Designing a nanobody against a polymerase beta nucleotidyltransferase domain

The target, a polymerase beta nucleotidyltransferase domain-containing protein from Pseudomonadota (possibly one domain of it): MKYGLSVQVIDQLRAVFSRYPDIKLVYLFGSRAAGNFRDGSDIDLAVLAPTMTESAFTALWNEVDSLPLVFKVDCIHFEQLENAALKQKILDSGVKFYPA

The starting nanobody: EVQLVESGGGLVQPGGSLTLSCAASGFTVSDDRMAWYRQAPGKKRELVAGILDGDIIVYMDSVKGRFTISRDNAKNSVYLQMNSLRAEDTAVYYCAALGGGISGYQYWGQGTLVTVSS

A model of the two together, with the target as the first chain:
């Protein structure tokens, strides 16, 4: 297990990301990255994809949301994020999730 | 021992240009997330530009198209080329290693002052 997640969960998420060539990097952030998560904690992912369109990101979000996971997965499009403090936190403490 | 040393700050007129340099020792700049931050008087420190894992480059919106971050691996250095400077770019600029391979650790330089004033 890594970040409290089974290899199967990690592989399912990474398989989705691999189908979107515009995705350059994905950071795991939040409690799982900090190591202070609970069993039911969300999976918080920041997707760095500078050339990805809004429609392509929506397609990505829908594909992730449709995975048969017991966890809530929050994907954010890093380049579209307006919250500067959150951007800093993601870069300060985020853990590389994709590519492996 | 990790050290980051910034240089290149100074006084410049609006519309002018400066190049900031960050010389690193104690680690290899290509192995870590490297970023420039700035802090204006009375403001919180904010990200300006970064070179992340996989050489992905990010910029804050207000500097896109004006600033360019780059890395010279042979000199173990990171640079910030600042063009079309504005008064609101006045700040102390800090080079930072954000710990991509060093979880939970950040290293900061002492900062270099950029003043944009007519």
């Amino acid at each position: 297990m890594k970040y409290g997640l089974s290899v199967q969960v990690i592989d399912q998420l990474r398989a989705v990301f691999s189908r979107y060539p515009d995705i350059k990097l994905v950071y795991l952030f939040g409690s799982r990255a900090a190591g202070n998560f609970r069993d039911g904690s969300d999976i918080d992912l920041a997707v760095l994809a500078p050339t990805m369109t809004e429609s392509a990101f929506t397609a990505l979000w829908n594909e992730v949301d449709s995975l048969p996971l017991v966890f809530k997965v929050d994907c954010i499009h890093f380049e579209q994020l307006e919250n500067a403090a959150l951007k800093q936190k993601i870069l300060d403490s985020g853990v590389k999730f994709y590519p492996a | 021992e990790v050290q980051l040393v910034e240089s290149g700050g100074g006084l410049v007129q609006p519309g002018g240009s400066l190049t900031l340099s960050c010389a690193a020792s104690g680690f290899t700049v290509s192995d870590d997330r490297m970023a420039w931050y700035r802090q204006a008087p009375g403001k919180k420190r904010e990200l300006v530009a970064g070179i992340l894992d996989g050489d992905i480059i990010v910029y804050m919106d207000s500097v896109k198209g004006r600033f360019t971050i780059s890395r010279d691996n042979a000199k173990n250095s990171v640079y910030l080329q600042m063009n079309s400077l504005r008064a609101e770019d006045t700040a102390v600029y800090y080079c930072a290693a954000l710990g991509g391979g060093i979880s939970g650790y950040q290293y900061w330089g002492q900062g270099t002052l950029v003043t944009v004033s007519s």

The target site spans a helix carrying Lys87, Gln88, Leu91 and Asp92, a loop at Gly94, and strands carrying Lys24, Leu25, Tyr27 and Lys96. The starting binder meets the helix with framework residues Tyr37, Arg45 and Leu47, while its CDR1 and CDR2 loops reach the strands. Numbering is sequential along each chain, with no antibody scheme.

All structures and binding effects here come from computation, and none was measured. Each candidate changes the running best, initially the starting nanobody, and is compared with it.

Candidate 1. Binder Arg33 lies against target Tyr27 and hydrogen-bonds to it and to the backbone of Leu91 and Gly94. Binder Ile56 touches target Lys24. What follows from changing Arg33 to Gly and Ile56 to Asn?

Prediction: The candidate is expected to be a far weaker binder, with no reliable placement on the target. Losing arginine's hydrogen bonds is a plausible cause, though the two changes are not separated.

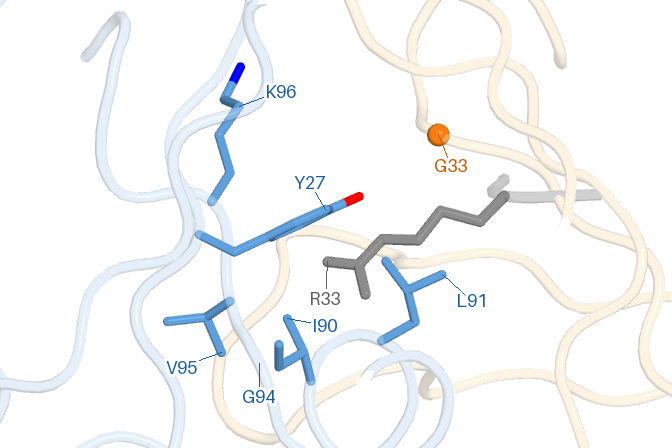
Arg33 to Gly near target Tyr27, Leu91 and Gly94, with the old side chain gray, the new residue orange and the target blue. In every panel, a dashed line is a polar contact in that particular model; the discussion ignores those that don't recur across predictions.

Candidate 2. In CDR2, Leu52 rests on target Leu91, while Asp53 touches target Leu25, Tyr27 and Lys96 and hydrogen-bonds to that tyrosine. What about Leu52 to Ser with Asp53 to Asn?

Prediction: The pair is computed to be strongly unfavorable, and no clear binding mode emerges. It removes both a hydrophobic contact and a negative charge near target Lys96, and either could matter.

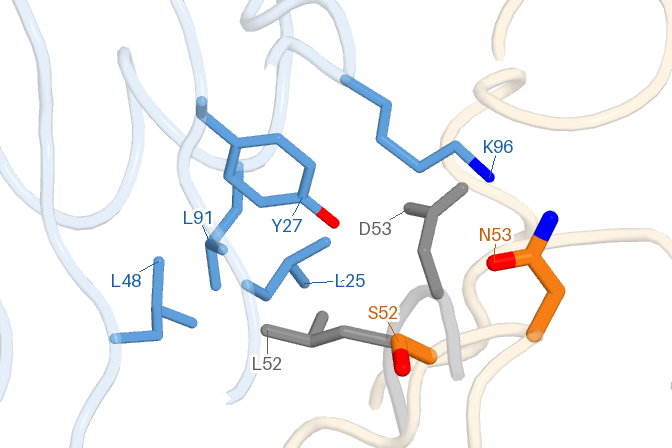
Leu52 to Ser and Asp53 to Asn, overlaid on the earlier pose, near target Tyr27, Leu91 and Lys96.

Candidate 3. How does Arg33 to Gln fare alone, replacing the binder's link to target Tyr27, Leu91 and Gly94?

Prediction: By the model, this candidate is far less likely to bind. Its position on the target is uncertain. Glutamine can donate hydrogen bonds, but being shorter and uncharged, it probably cannot satisfy the same backbone carbonyls.

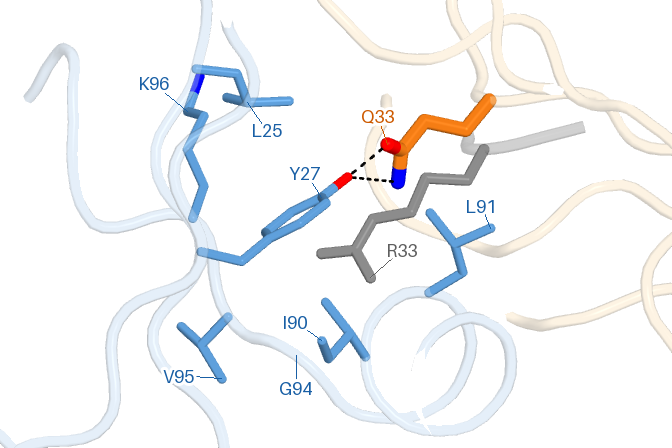
Arg33 to Gln beside target Tyr27, Leu91 and Gly94.

Candidate 4. Binder Ile56, in CDR2, leans on target Lys24. What does Ile56 to Val do?

Prediction: The change is predicted to be beneficial and enters the running best. Valine touches target Leu25 as well as Lys24, perhaps because a smaller branched side chain lets the loop settle closer to the strand.

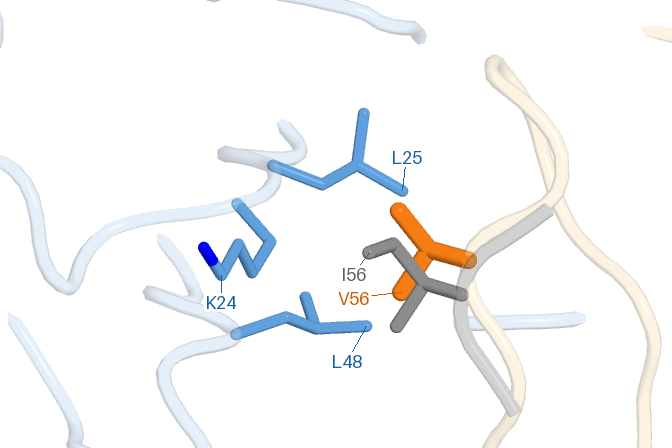
Ile56 to Val with target Lys24, Leu25 and Leu48.

Candidate 5. Binder Asp53 sits against target Leu25 and Lys96 and hydrogen-bonds to target Tyr27. What is the effect of Asp53 to Phe?

Prediction: A much weaker binder is expected, and the model finds no convincing complex. The bulky, uncharged ring cannot make aspartate's hydrogen bond and may crowd the strands.

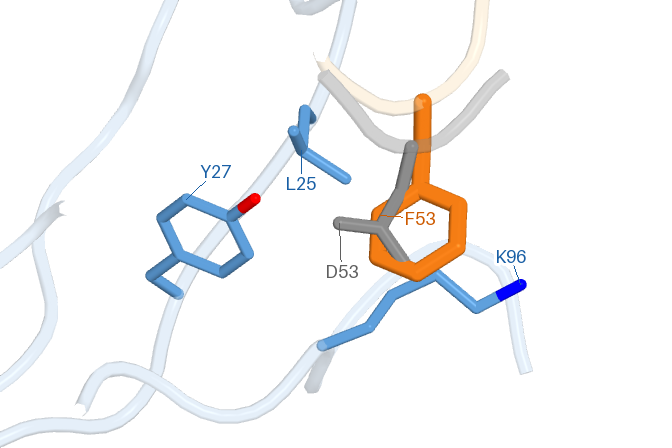
Asp53 to Phe among target Leu25, Tyr27 and Lys96.

Candidate 6. Binder Arg33 bonds to target Tyr27, Leu91 and Gly94, and CDR3 residue Leu98 touches the same Leu91. What if Arg33 to Trp is paired with Leu98 to His?

Prediction: Together they are predicted to be highly deleterious, leaving no dependable pose. Tryptophan probably cannot reproduce arginine's bonding pattern, although histidine may share the blame.

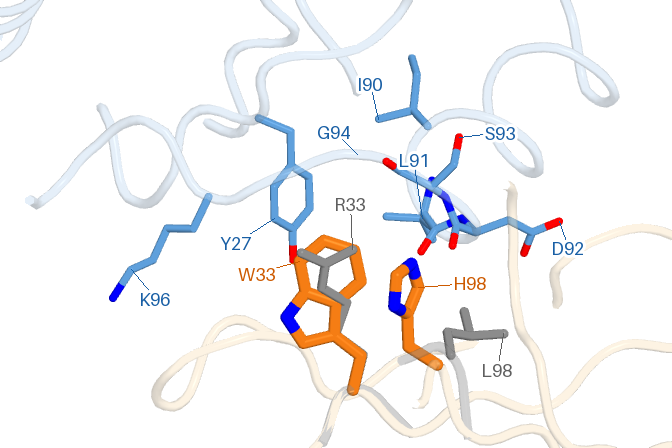
Arg33 to Trp and Leu98 to His, overlaid on the earlier pose, near target Tyr27, Leu91 and Asp92.

Candidate 7. Binder Asp32, in CDR1, has no lasting target contact, and Gly99, in CDR3, only grazes target Asp92. How do Asp32 to Tyr and Gly99 to Pro fare?

Prediction: This is expected to be a stronger binder, and both changes join Val56 in the running best. Neither new residue holds the target steadily. Binder Gly100 gains a backbone-to-backbone hydrogen bond with target Asp92, while binder Tyr37 loses its bond to that residue. Proline may stiffen CDR3 usefully, but neither change can be credited alone.

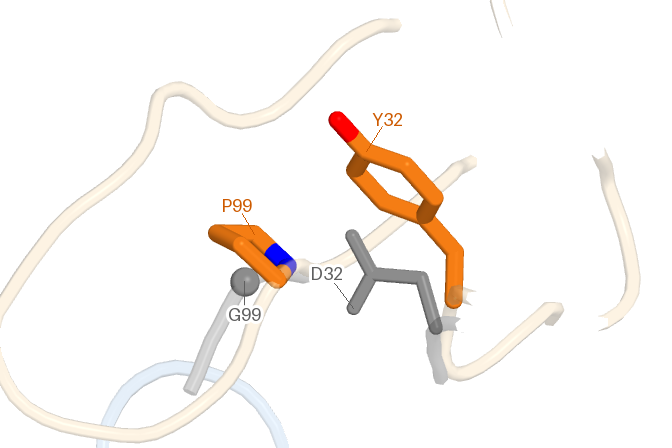
Asp32 to Tyr and Gly99 to Pro, with no target residue close enough to draw.

Candidate 8. Binder Arg33 bridges target Tyr27, Leu91 and Gly94, while Val58 in CDR2 brushes target Leu48, Phe78 and Glu79. What comes of Arg33 to Met with Val58 to Trp?

Prediction: The model makes binding far less likely and cannot place the nanobody confidently. Methionine lacks arginine's hydrogen-bond donors, and tryptophan may be too large for its space.

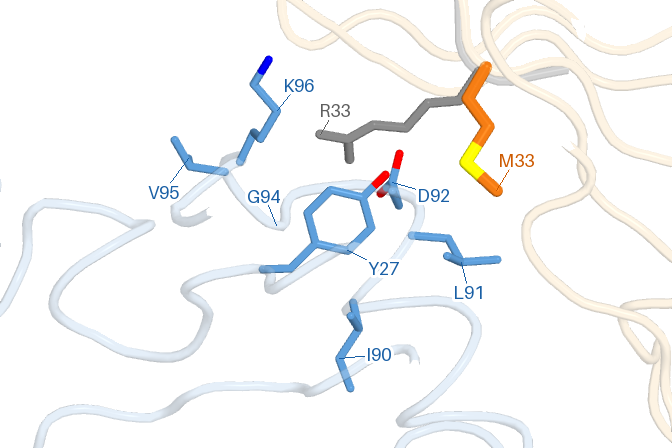
Arg33 to Met, overlaid on the earlier pose, near target Tyr27, Leu91 and Gly94.

Candidate 9. Binder Gly101, in CDR3, pairs its backbone with that of target Gly94, which is also a partner of binder Arg33. What about Arg33 to Pro with Gly101 to Asp?

Prediction: The combination is computed to be very unfavorable. The binder shifts, with proline only skimming target Tyr27 and aspartate skimming target Val95. Binder Gly100 also loses its bond to target Asp92. New framework contacts with target Lys87, Gln88 and Asp92 apparently cannot repay the lost backbone bonds.

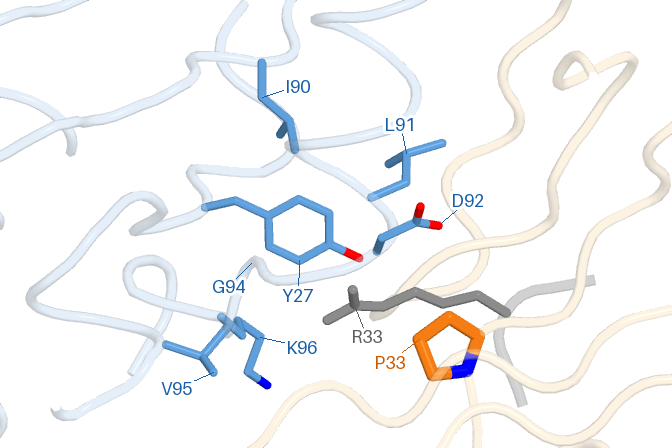
Arg33 to Pro near target Tyr27, Gly94 and Val95.

Candidate 10. Binder Gly101 bonds to the backbone of target Gly94, and binder Ile102 lightly touches target Ala33. What do Gly101 to Asp and Ile102 to Lys do?

Prediction: They are predicted to be about neutral and are not kept. Aspartate rests on target Val95 in place of the backbone bond, and lysine finds no steady partner. This stretch of CDR3 seems able to trade one contact for another.

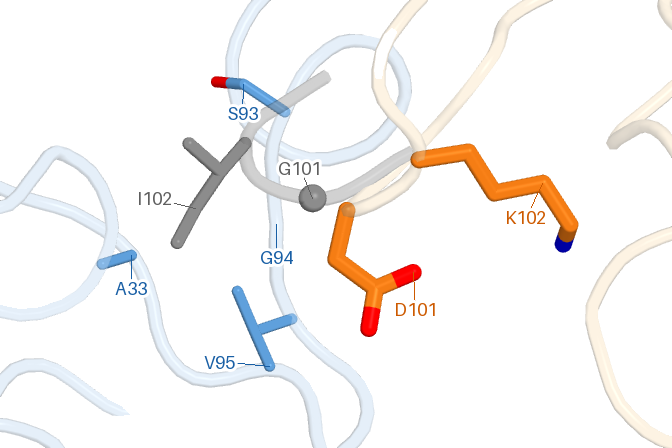
Gly101 to Asp and Ile102 to Lys near target Ala33, Gly94 and Val95.

Candidate 11. What does Arg33 to Pro do alone, at the binder position bonded to target Tyr27, Leu91 and Gly94?

Prediction: A weaker binder is expected. Proline hardly reaches target Tyr27, and binder Asp53, Leu98 and Gly100 each lose a contact. The framework gains bonds to target Gln88 and Asp92, but the unreplaced arginine bonds probably matter more.

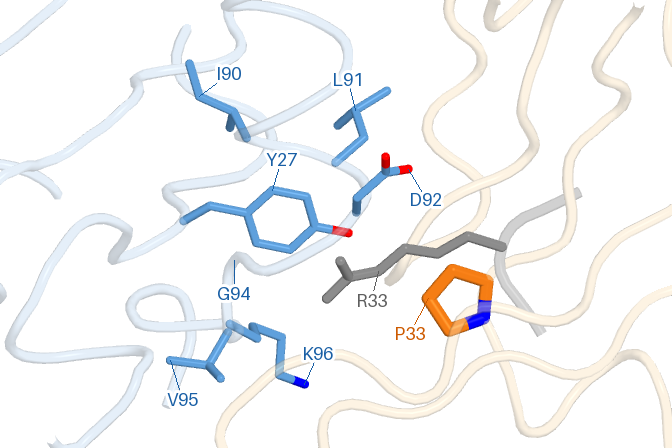
Arg33 to Pro beside target Tyr27, Leu91 and Gly94.

Candidate 12. Binder Leu98 now lies against target Leu91 and Asp92. How does Leu98 to Lys compare?

Prediction: Binding is computed to be about unchanged, so the running best stands. In a shifted pose, lysine hydrogen-bonds to the backbone of target Asp92 and the framework gains bonds to the helix, while binder Gly100 and Gly101 lose their backbone bonds. Gains and losses appear to cancel.

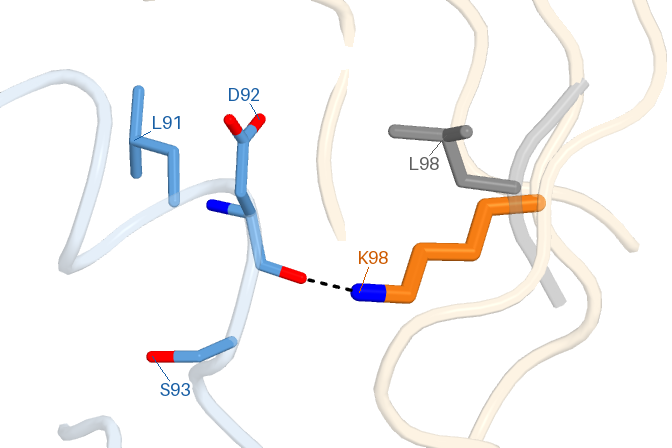
Leu98 to Lys near target Leu91, Asp92 and Ser93, with the old binder overlaid on the new pose.

Candidate 13. Binder Arg33 bonds to target Tyr27, Leu91 and Gly94, binder Leu98 touches target Leu91 and Asp92, and Asp55 in CDR2 has no steady contact. What results from Arg33 to Pro, Asp55 to Gly and Leu98 to Lys?

Prediction: This candidate is more likely to bind, by the model, and becomes the running best with all three changes. The pose shifts, and Lys98 hydrogen-bonds to the backbone of target Leu91 and Gly94, as arginine did before. Binder Tyr37 and Arg45 gain bonds to target Asp92 and Gln88, respectively.

Proline alone was unfavorable and lysine alone neutral, so removing arginine may free the site for lysine. Gly55 makes no steady contact, but it could contribute through loop shape or charge.

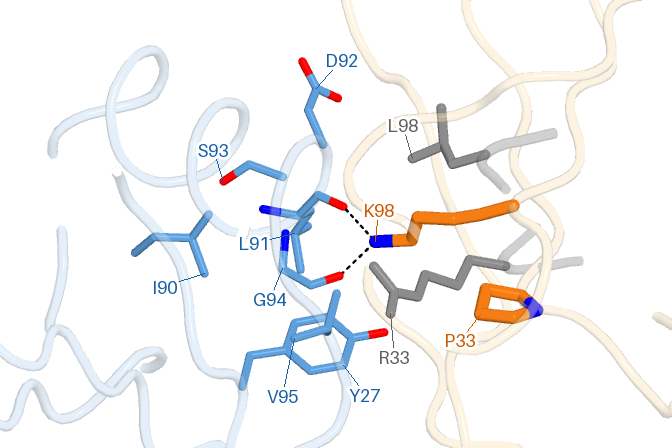
Arg33 to Pro and Leu98 to Lys around target Tyr27, Leu91 and Gly94.

Candidate 14. Binder Lys98 reaches the backbone of target Leu91 and Gly94. What happens with Lys98 to Thr?

Prediction: The change is predicted to be severely deleterious. Threonine has no stable target contact, and binder Ser103 and Tyr105 lose their packing against target Ser93 and Asp92. It is probably too short to reach the carbonyls, and Arg33 is no longer there to cover them.

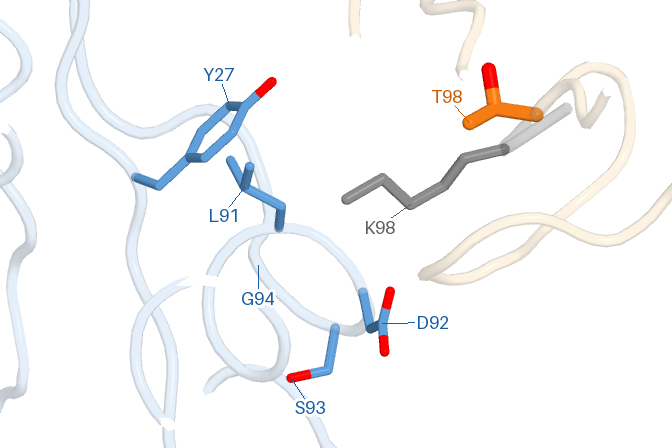
Lys98 to Thr near target Leu91, Asp92 and Gly94.

Candidate 15. Binder Pro33 just brushes target Tyr27, while binder Lys98 bonds to target Leu91 and Gly94. What about Pro33 to Tyr with Lys98 to Phe?

Prediction: The result is expected to be a far weaker binder, with no trustworthy pose. Phenylalanine's side chain cannot donate hydrogen bonds, and two rings may overfill this space.

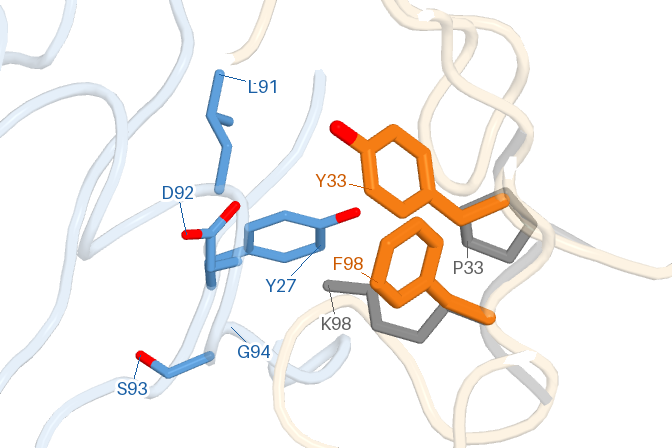
Pro33 to Tyr and Lys98 to Phe, overlaid on the earlier pose, near target Tyr27, Leu91 and Gly94.

Candidate 16. Binder Leu52 nestles against target Leu25, Tyr27 and Leu91. In CDR3, Ser103 touches target Ser93 and hydrogen-bonds to its backbone. How do Leu52 to Asp and Ser103 to Leu fare?

Prediction: They are computed to be strongly unfavorable, and no settled complex appears. Putting a charge on a hydrophobic patch is probably costly, and losing serine's hydroxyl may add to the cost.

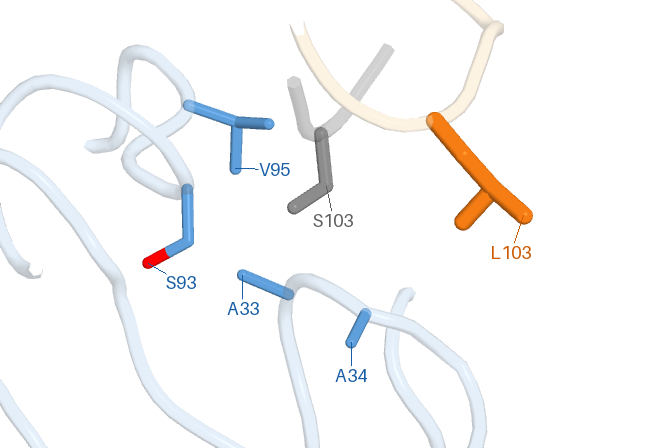
Ser103 to Leu, overlaid on the earlier pose, near target Ala33, Ala34 and Ser93.

Candidate 17. In CDR3, Lys98 bonds to target Leu91 and Gly94, Pro99 has no steady partner, and Ser103 bonds to target Ser93. What follows from Lys98 to Ile, Pro99 to Glu and Ser103 to Ala?

Prediction: By the model, binding becomes much less likely. Isoleucine touches target Asp92, and the other two make no lasting contact. Binder Gln106 gains a bond to Asp92, but binder Gly104 and Tyr105 lose contacts there, and the salt bridge from binder Asp61 to target Lys87 disappears. Losing lysine is a plausible contributor, as candidate 14 suggests.

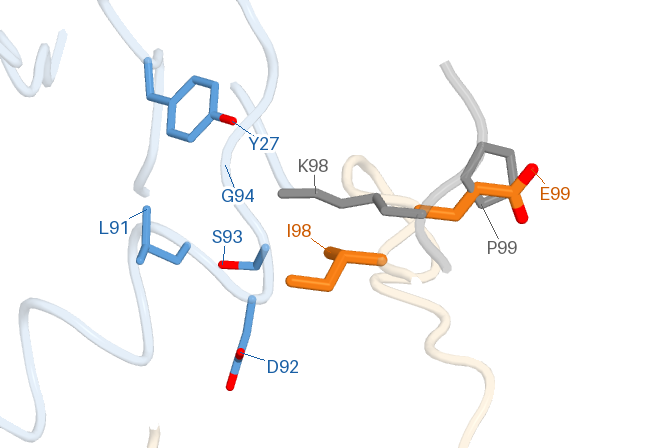
Lys98 to Ile and Pro99 to Glu near target Leu91, Asp92 and Gly94.

Candidate 18. Binder Asp53 contacts target Leu25, Tyr27 and Lys96, while binder Val56 and Tyr105 rest on target Leu25 and Asp92, respectively. What do Asp53 to Ile, Val56 to Phe and Tyr105 to Met do?

Prediction: The set is predicted to be highly deleterious, and the nanobody's placement becomes unreliable. Losing the hydrogen bond to target Tyr27 would fit candidate 5, though the other changes may also hurt.

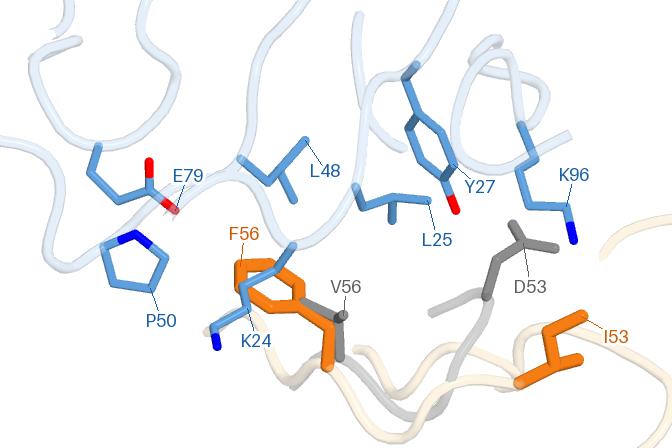
Asp53 to Ile and Val56 to Phe, overlaid on the earlier pose, near target Leu25, Tyr27 and Lys96.

Candidate 19. Binder Gly100 now has no steady contact, and binder Gly104 pairs its backbone with that of target Asp92. What about Gly100 to Ser and Gly104 to Ser?

Prediction: The pair is computed to be roughly neutral and is not carried forward. Ser100 finds no partner, Ser104 only grazes target Asp92, and binder Ser103 moves its hydrogen bond from target Ser93 to target Ala33. The new contact may offset the losses.

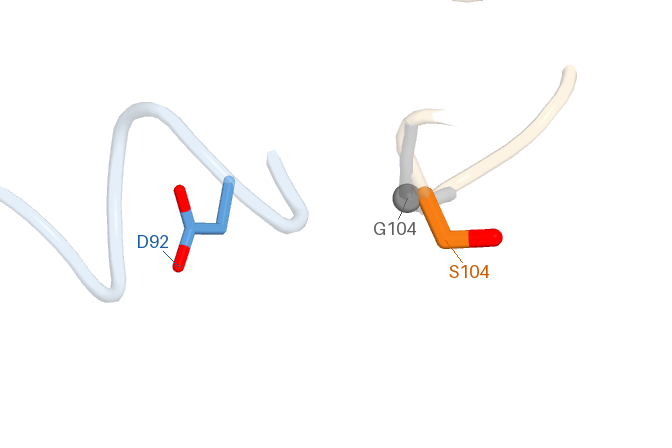
Gly104 to Ser beside target Asp92.

The overall best is candidate 13, which has a confidently modelled interface and is expected to be a far stronger binder than the start. It carries Asp32 to Tyr, Arg33 to Pro, Asp55 to Gly, Ile56 to Val, Leu98 to Lys and Gly99 to Pro.

Its sequence: EVQLVESGGGLVQPGGSLTLSCAASGFTVSDYPMAWYRQAPGKKRELVAGILDGGVIVYMDSVKGRFTISRDNAKNSVYLQMNSLRAEDTAVYYCAAKPGGISGYQYWGQGTLVTVSS

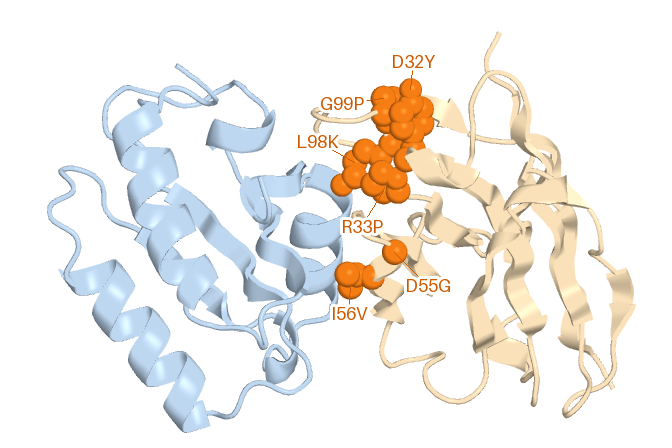
The final complex, with the target pale blue, the binder pale orange and side chains that differ from the start as orange spheres.

Above all, the predictions favor a long, positively charged hydrogen-bond donor aimed at the backbone of target Leu91 and Gly94. Binder Arg33 can supply it, as can Lys98 in the company of Pro33 and Gly55. Every candidate with neither donor is predicted to bind less well.

On the target's strands, they favor binder Asp53 bonded to target Tyr27 near Lys96, hydrophobic Leu52 against target Leu25, Tyr27 and neighboring Leu91, and compact Val56 beside target Leu25. They argue against bulky nonpolar residues at binder position 53 and polar ones at 52, although 52 was never changed alone.

Along the target's helix, the favored design sets framework Tyr37 against Asp92, Arg45 and Leu47 against Gln88, and Asp61 against Lys87, though these binder positions were never varied. CDR3 residues 103 to 105 add contacts with target Asp92 and Ser93. The model tolerates some exchange of contacts between binder positions 100 and 104, provided the charged donor stays in place.